# Changing an antibody Fv against an NAD-binding protein from Acetobacteraceae

The target was an NAD-binding protein from Acetobacteraceae, possibly a single domain of it.

Target sequence: MEQDPVQANLAKLSLNFMIYSTIEQMAEVFALNEKAGTDPHKIFEIMTGSFYNAPVHKNYGKLMVDHEYDHPGAPVTLGLKDMEMFLKAGGEHAVPLPYASVVRDRLLSAISAGDAGRDFVVLLERARQDSGLK

Starting antibody Fv: VH: EVQLVESGGGLVQPGGSLRLSCAASGFTDDEFYIHWVRQAPGKGLEWVAYIFTVDGGTSYADSVKGRFTISADTSKNTAYLQMNSLRAEDTAVYYCARNGDFIVGKRYNSLLYWGQGTLVTVSS VL: DIQMTQSPSSLSASVGDRVTITCRASQSIGYFLAWYQQKPGKAPKLLIYSATNLQSGVPSRFSGSRSGTDFTLTISSLQPEDFATYYCQQSGKVGRLTFGQGTKVEIK

In silico complex, binder last:
Amino acid sequence: MEQDPVQANLAKLSLNFMIYSTIEQMAEVFALNEKAGTDPHKIFEIMTGSFYNAPVHKNYGKLMVDHEYDHPGAPVTLGLKDMEMFLKAGGEHAVPLPYASVVRDRLLSAISAGDAGRDFVVLLERARQDSGLK
Amino acid sequence: EVQLVESGGGLVQPGGSLRLSCAASGFTDDEFYIHWVRQAPGKGLEWVAYIFTVDGGTSYADSVKGRFTISADTSKNTAYLQMNSLRAEDTAVYYCARNGDFIVGKRYNSLLYWGQGTLVTVSS
Amino acid sequence: DIQMTQSPSSLSASVGDRVTITCRASQSIGYFLAWYQQKPGKAPKLLIYSATNLQSGVPSRFSGSRSGTDFTLTISSLQPEDFATYYCQQSGKVGRLTFGQGTKVEIK
């Protein structure tokens, strides 16, 4: 039985989807709280001092609140590639992935804004700009 | 089974050049960081440089910037450190090191895999 | 660059002792802190990643903690194989990594 390299990577794509969706979730939380007058750094400390203390929250949350969009990491284009492959696997197995569709569109929005080569924590900037923050 | 192997160390005169290689084997992914970390005799660890294989992005410590160049051949899972204008203070064991598994969040924080090191001696 | 002030530079301890090593970052690095063990003639070994997470295969007597910019590695009951040099390492600044100067743990 030959192993399809795309299918050998499905677990990786699934975990990366969970990372990207968590980053979008945090982006919305940080933008909302910033617009409401709360320093996102305070939200980051509250979040990571509670149940939201996995490496994804700690690492990406820090980069996001510091606006470290050029930290060495994964570019938005890699995230989009992963999401398109993940959605394709969903279609091939008749598994609906509506949340993945939302995340894909947020990554597309970042590309349209000229941030294709920046780290995907730049999704915070998409949430901020969509909310009228400067 | 996962392995990093450095090569290319040796004795070189001040002002000379040397090219180190870091060959990776047993890994199943091609999206990773390769770092060089050096340790002068009897001293602590000093980060030198890294390269990210996805976009070729690089970074260098101030002590080597302009003299050292890191590169990678992702088809061979090999990174290189070209060292020019070598100085006595560059004498060290040079390690290559790599981040852990394919989960993106872990890639930033840790050097899970290390080679055995290769000695570079800069002396007349 | 972010400076990592590691202390103590050396300590003497007996088997069974609780050992605590600290690192202070010169500015906020979040949880971008790792701890390594190095024995003479060997490459460093990752112990703790993301400041508090035990790497797979590392004994549970090792733990890491964070309070603001202060980070602590603890060995709850020192074993003979734990006599080594320990380093912290930060990656919280864009494009830059910094090691602490190291802490040598010696037999008393």

The target site spanned several helices and adjoining loops. It mixed nonpolar residues, such as L15, I19, L63, P72, P75 and L78, with charged ones, such as K12, K62, E68, K81 and D119.

Numbering runs sequentially along each chain rather than following an antibody scheme. All structures and outcomes here were predicted computationally, and none was tested by experiment. Each variant was made from, and compared with, the incumbent: the best design up to that point.

## Variant 1: heavy F102Y/N109L and light S28Y/N53E

These changes fell in three complementarity-determining regions (CDRs): H3, L1 and L2. The starting Fv could not be placed reliably on the target, so the old residues had no assignable contacts.

The variant performed about the same in silico, and the start remained the incumbent. Its placement was also uncertain, leaving no contacts to interpret.

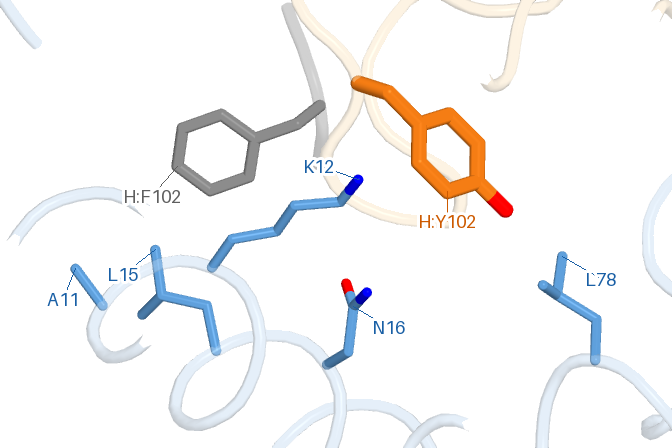
Heavy F102Y with target A11, K12, L15, N16 and L78, showing the old side chain in gray, the new one in orange and target residues in blue. Each close-up shows one of several predicted models, with close polar atoms joined by dashes; a bond that most other predictions lack is treated as absent in the text.

## Variant 2: light T52R/K93P

A CDR-L2 threonine became arginine, and a CDR-L3 lysine became proline. Neither old residue had a dependable position against the target.

This was a poorer predicted binder and was set aside. Proline restricts the backbone and arginine adds positive charge, but without a reliable complex, neither could be tied to the result.

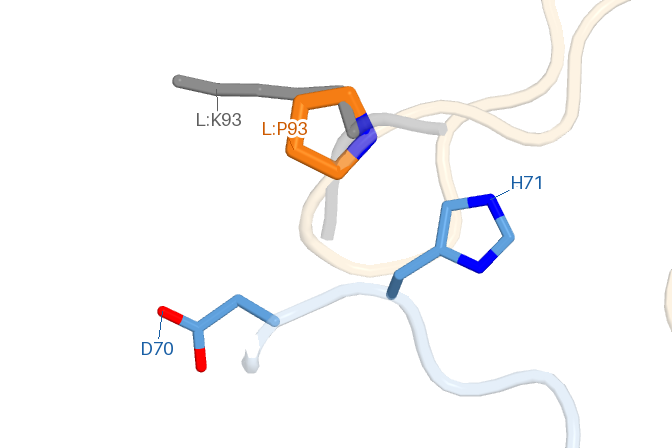
Light K93P with target D70 and H71, the old binder superimposed on the new pose.

## Variant 3: light T52D

The same CDR-L2 threonine, still without a known partner, became aspartate.

The change was predicted to stabilize the complex, and the variant became the incumbent. The Fv now took a defined position, with light D52 forming a salt bridge to target K58. Pairing opposite charges probably helped locate it. That would also fit the setback with arginine here, although arginine was never tried alone.

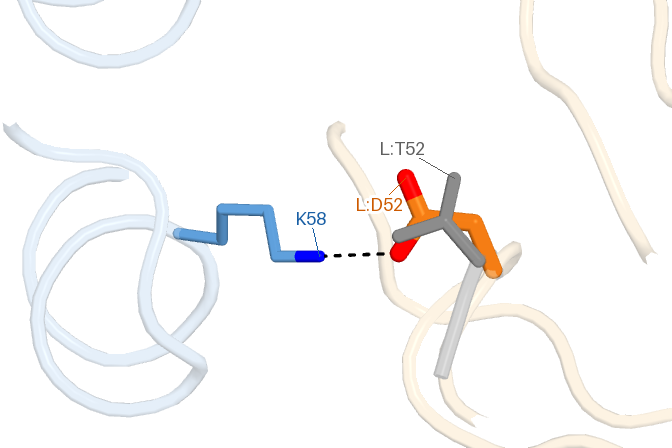
Light T52D with target K58.

## Variant 4: heavy F102Y/N109L and light Y31K/D52S

Heavy F102 and N109 in CDR-H3 had no consistent target partners. Light Y31 in CDR-L1 lay against target F44, T48 and K58 and hydrogen-bonded to T48, while light D52 paired with target K58.

The variant underperformed badly in silico and was discarded. It no longer had a reliable placement. Removing the aspartate while putting lysine near target K58 may have turned attraction into repulsion, though the lost tyrosine packing or the heavy changes could also have contributed.

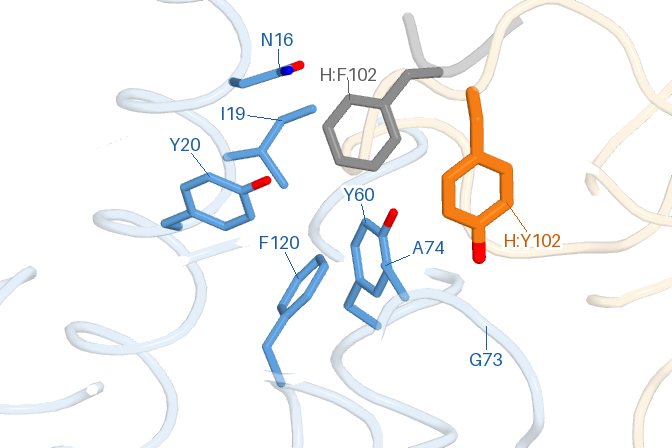
Heavy F102Y with target N16, I19, Y20, Y60, G73, A74 and F120, the variant superimposed on the earlier design's pose.

## Variant 5: heavy E31D/V54F and light I29V/G30D

Heavy E31 in CDR-H1 rested on target L78, which heavy V54 in CDR-H2 only grazed. Light I29 and G30 in CDR-L1 both brushed target K62.

Together the changes were expected to enhance affinity, and all four were carried forward. Heavy F54 spread across target P75, T77, L78 and K81, while heavy D31 kept the L78 contact and formed a salt bridge with K81. Light D30 lightly touched target K62 and L63, and light V29 had no lasting contact.

Elsewhere, heavy Y33, heavy F52 and light S28 lost contacts with target P72, G73 and K62, respectively. The broader aromatic packing and new charge pair plausibly outweighed those losses.

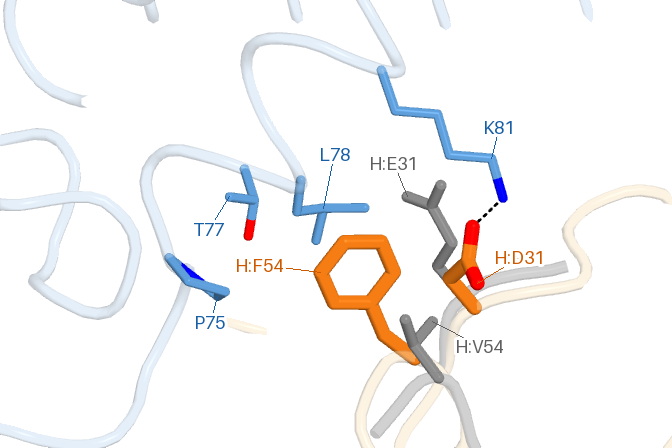
Heavy V54F/E31D with target P75, T77, L78 and K81, the old binder superimposed on the new pose.

## Variant 6: heavy F54V

Heavy F54, which covered target P75, T77, L78 and K81, was returned to valine.

The result was a far poorer predicted binder, so phenylalanine stayed. The Fv lost its defined placement, and this single change isolated the importance of heavy position 54. Valine is also hydrophobic, but was probably too short to span the patch that the ring covered.

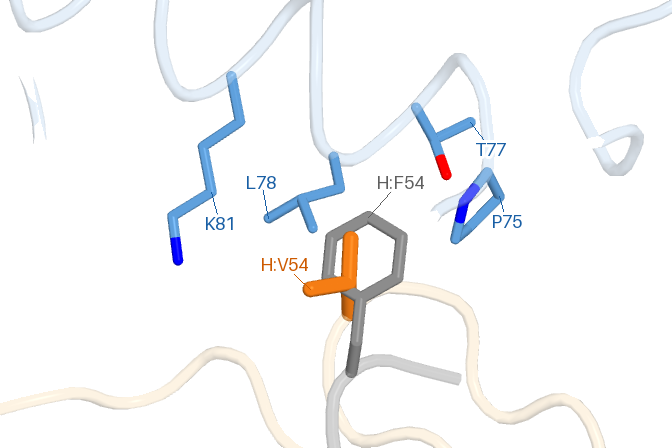
Heavy F54V with target P75, T77, L78 and K81.

## Variant 7: heavy F102R and light Q27L

In the incumbent, heavy F102 now sat against target K12 and L15. Light Q27 in CDR-L1 had no regular partner.

The pair was expected to reduce affinity and was not kept. Heavy R102 instead contacted target L78 and made a salt bridge with target D82, while light N53 lost contact with target P55. Light L27 remained unengaged. The new salt bridge apparently did not repay the lost packing, although the two changes were not separated.

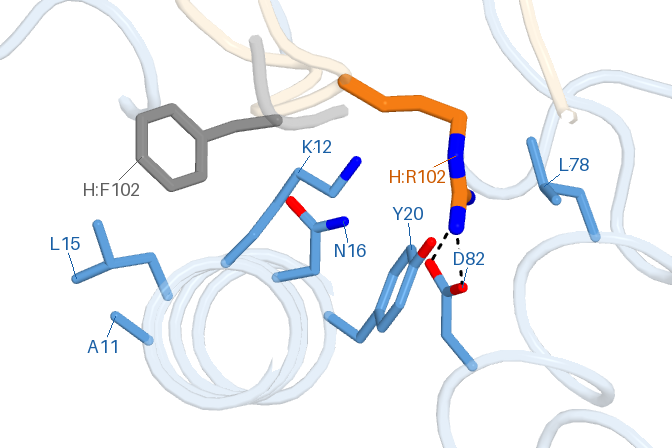
Heavy F102R with target A11, K12, L15, N16, Y20, L78 and D82.

## Variant 8: heavy V104I and light Y31L

Heavy V104 in CDR-H3 leaned on target I19, and light Y31 by now lay against target K58 and N59.

This variant outperformed the incumbent in silico and replaced it. Light L31 nestled against target N59, K62 and L63, whereas heavy I104 only skimmed target L15 and I19. Light K93 gained packing against target E68, and light N53 left target P55. Leucine may have suited the nonpolar surface of target L63 and the hydrocarbon stem of K62, but either change could have supplied the gain.

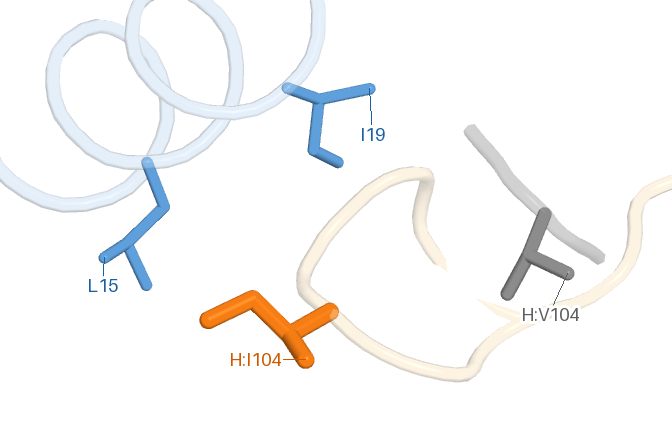
Heavy V104I with target L15 and I19, the old binder superimposed on the new pose.

## Variant 9: heavy F54V and light D30G

Both positions reverted to their starting residues. Heavy F54 had covered target P75, T77, L78 and K81. Light D30 had formed a salt bridge with target K62 and touched D66, lying near the like charges of target D66 and E68.

The reversions were predicted to destabilize the complex severely and were dropped. No reliable placement remained. Heavy F54V had already had this effect alone, so little could be learned about light D30G.

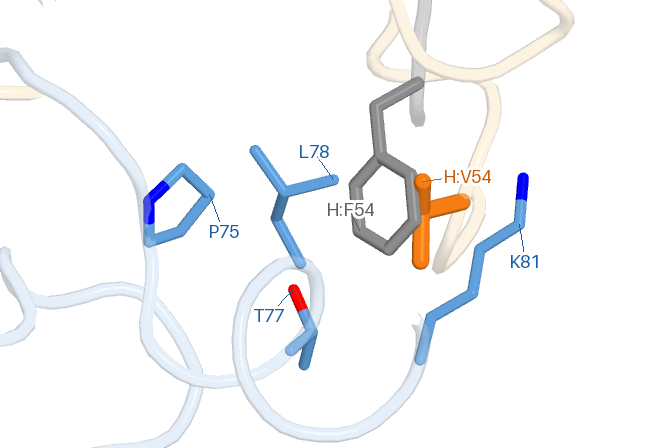
Heavy F54V with target P75, T77, L78 and K81.

## Variant 10: heavy F54T/K106M

Threonine replaced the heavy F54 ring on target P75, T77, L78 and K81. Methionine replaced heavy K106, a CDR-H3 residue without a persistent contact.

A much poorer predicted binder resulted, and the incumbent stood. Heavy T54 held no stable contact, and light K93 lost its packing and salt bridge with target E68. Heavy M106 did reach target N59, Y60 and L63, but this did not rescue the variant. Like valine, threonine is short and branched, and probably could not replace the ring.

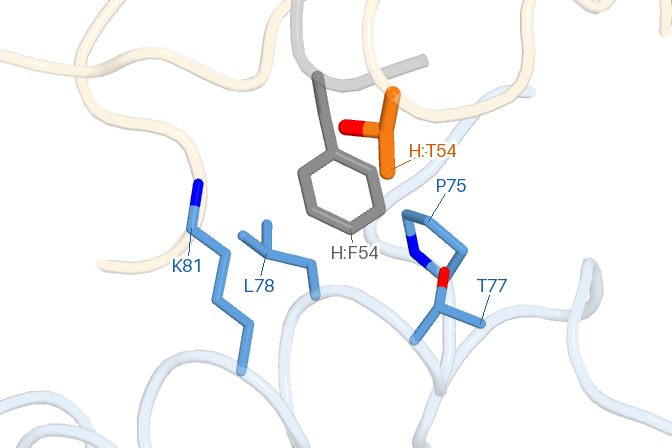
Heavy F54T with target P75, T77, L78 and K81.

## Variant 11: heavy Y108S and light D30G

Heavy Y108 in CDR-H3 lay along the target loop at P72, G73 and A74. Light D30 paired with target K62 and touched target D66.

The variant underperformed in silico and was not retained. Heavy S108 only grazed target P72 and G73, and light G30 made no sustained contact. Light L31 lost target L63 and light K93 lost target E68, although light V94 gained target D70 and H71. Thinner loop packing, the missing salt bridges, or both likely explained the decline.

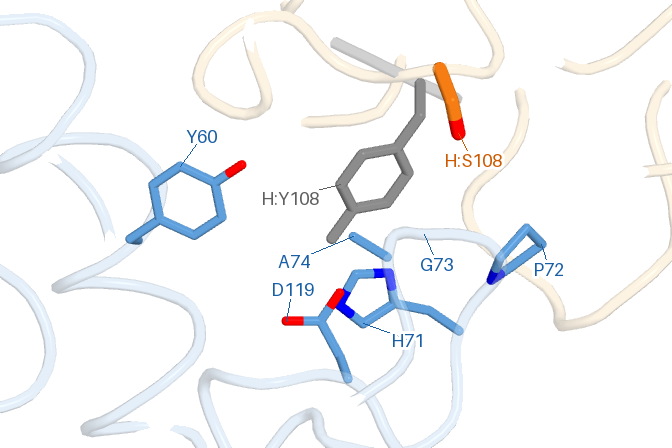
Heavy Y108S with target Y60, H71, P72, G73, A74 and D119.

## Variant 12: heavy Y108I and light S91L

Heavy Y108, on target P72, G73 and A74, became isoleucine. Light S91 in CDR-L3, which had no consistent partner, became leucine.

These changes were predicted to stabilize the complex, giving a new incumbent. Heavy I108 and light L91 both pressed against target P72, and light K93 shifted its packing from target E68 to H71. Meeting the proline ring with aliphatic side chains from both chains may have served better than tyrosine alone, but neither change was isolated.

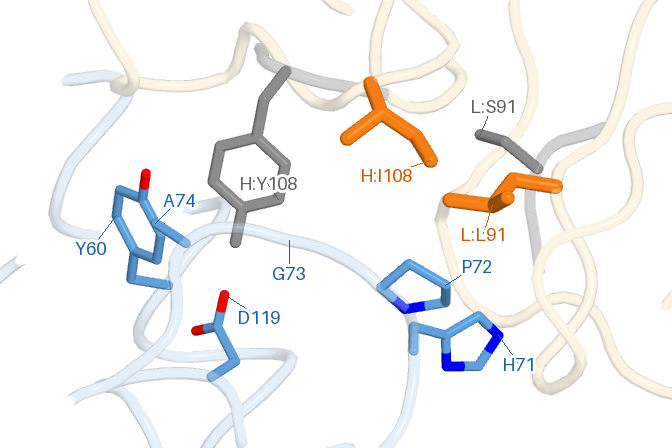
Heavy Y108I and light S91L with target Y60, H71, P72, G73, A74 and D119.

## Variant 13: light D30S/L31K

Light D30 paired with target K62 and now touched target E68. Its neighbor, light L31, rested on target N59, K62 and L63.

The changes were expected to reduce affinity sharply and were rejected. Light S30 still touched target E68 but lacked the salt bridge, and light K31 contacted only target K62. Heavy I108 slipped from target P72 to G73, heavy Y33 picked up P72, and light K93 left target H71. As in variant 4, removing an acid and adding a lysine beside a target lysine probably spoiled the charge match while costing packing.

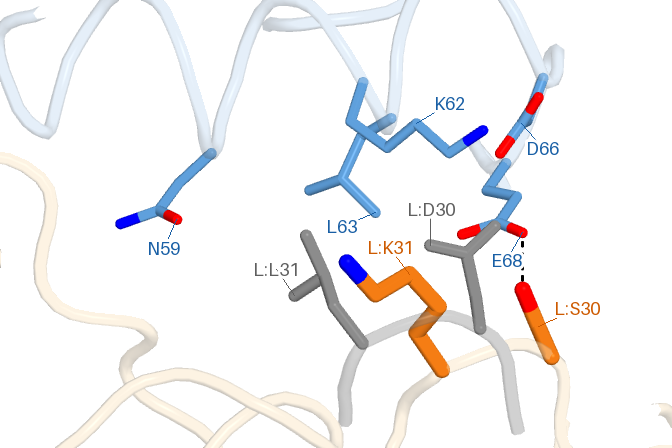
Light D30S/L31K with target N59, K62, L63, D66 and E68.

## Variant 14: heavy F52H

Heavy F52 in CDR-H2, which lay against target P75, became histidine.

Histidine gave a poorer predicted binder, and phenylalanine was kept. Heavy H52 still contacted target P75, but the salt bridge to target K81 passed from heavy D31 to heavy D30, and heavy Y33 lost its packing against target G73. The smaller, more polar ring probably matched the proline less well and unsettled its neighbors.

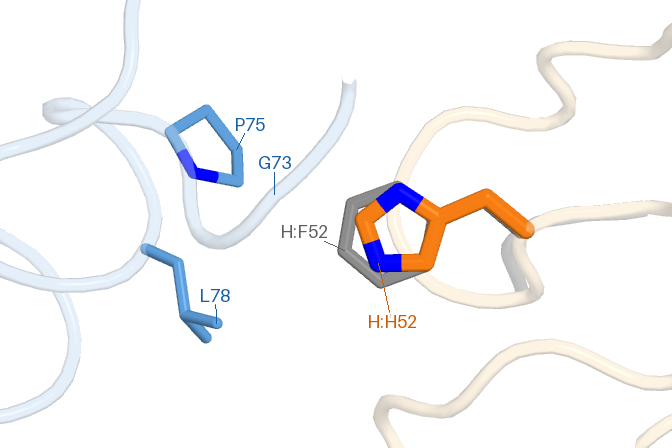
Heavy F52H with target G73, P75 and L78.

## The final design

Variant 12 was the best overall, a far better predicted binder than the start, with a confidently modelled interface. It carried heavy E31D/V54F/V104I/Y108I and light I29V/G30D/Y31L/T52D/S91L.

Final sequence: VH: EVQLVESGGGLVQPGGSLRLSCAASGFTDDDFYIHWVRQAPGKGLEWVAYIFTFDGGTSYADSVKGRFTISADTSKNTAYLQMNSLRAEDTAVYYCARNGDFIIGKRINSLLYWGQGTLVTVSS VL: DIQMTQSPSSLSASVGDRVTITCRASQSVDLFLAWYQQKPGKAPKLLIYSADNLQSGVPSRFSGSRSGTDFTLTISSLQPEDFATYYCQQLGKVGRLTFGQGTKVEIK

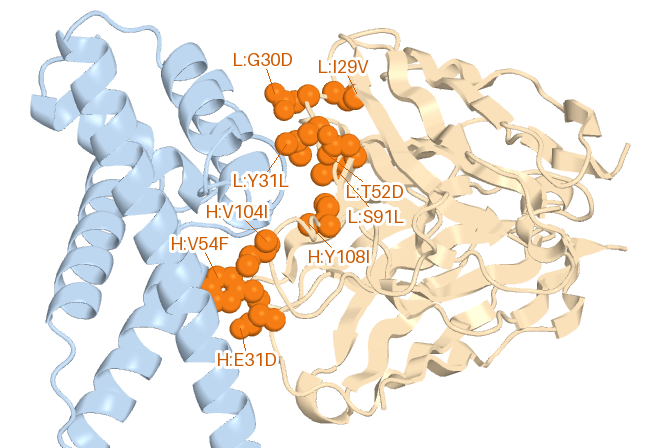
The whole final complex, with the target in pale blue, the binder in pale orange and side chains that differ from the start as orange spheres.

## What this target wants from a binder

The predictions most clearly favored phenylalanine at heavy 54, covering target P75, T77, L78 and K81, with another at heavy 52 against target P75. On the evidence of combined changes, they also favored aliphatic side chains at heavy 108 and light 91 around target P72, and leucine at light 31 against target N59, K62 and L63. Hydrophobic heavy residues 102 to 104 covered target L15 and I19.

Acidic side chains facing target lysines complemented this packing: heavy D31 with K81, light D30 with K62 and heavy D101 with K12. Heavy R107 and light K93 paired with target D119 and E68, respectively, and heavy Y33 hydrogen-bonded to the backbone of target G73. None of these polar contacts was tested alone. Light D52 helped early, but its bridge to target K58 was absent from the final interface.

The predictions argued against short branched residues at heavy 54 and histidine at heavy 52. Less directly, they disfavored arginine at heavy 102, serine at heavy 108, lysine at light 31 and loss of the acid at light 30. Overall, they favored keeping the nonpolar patches well covered, with opposite charges paired alongside.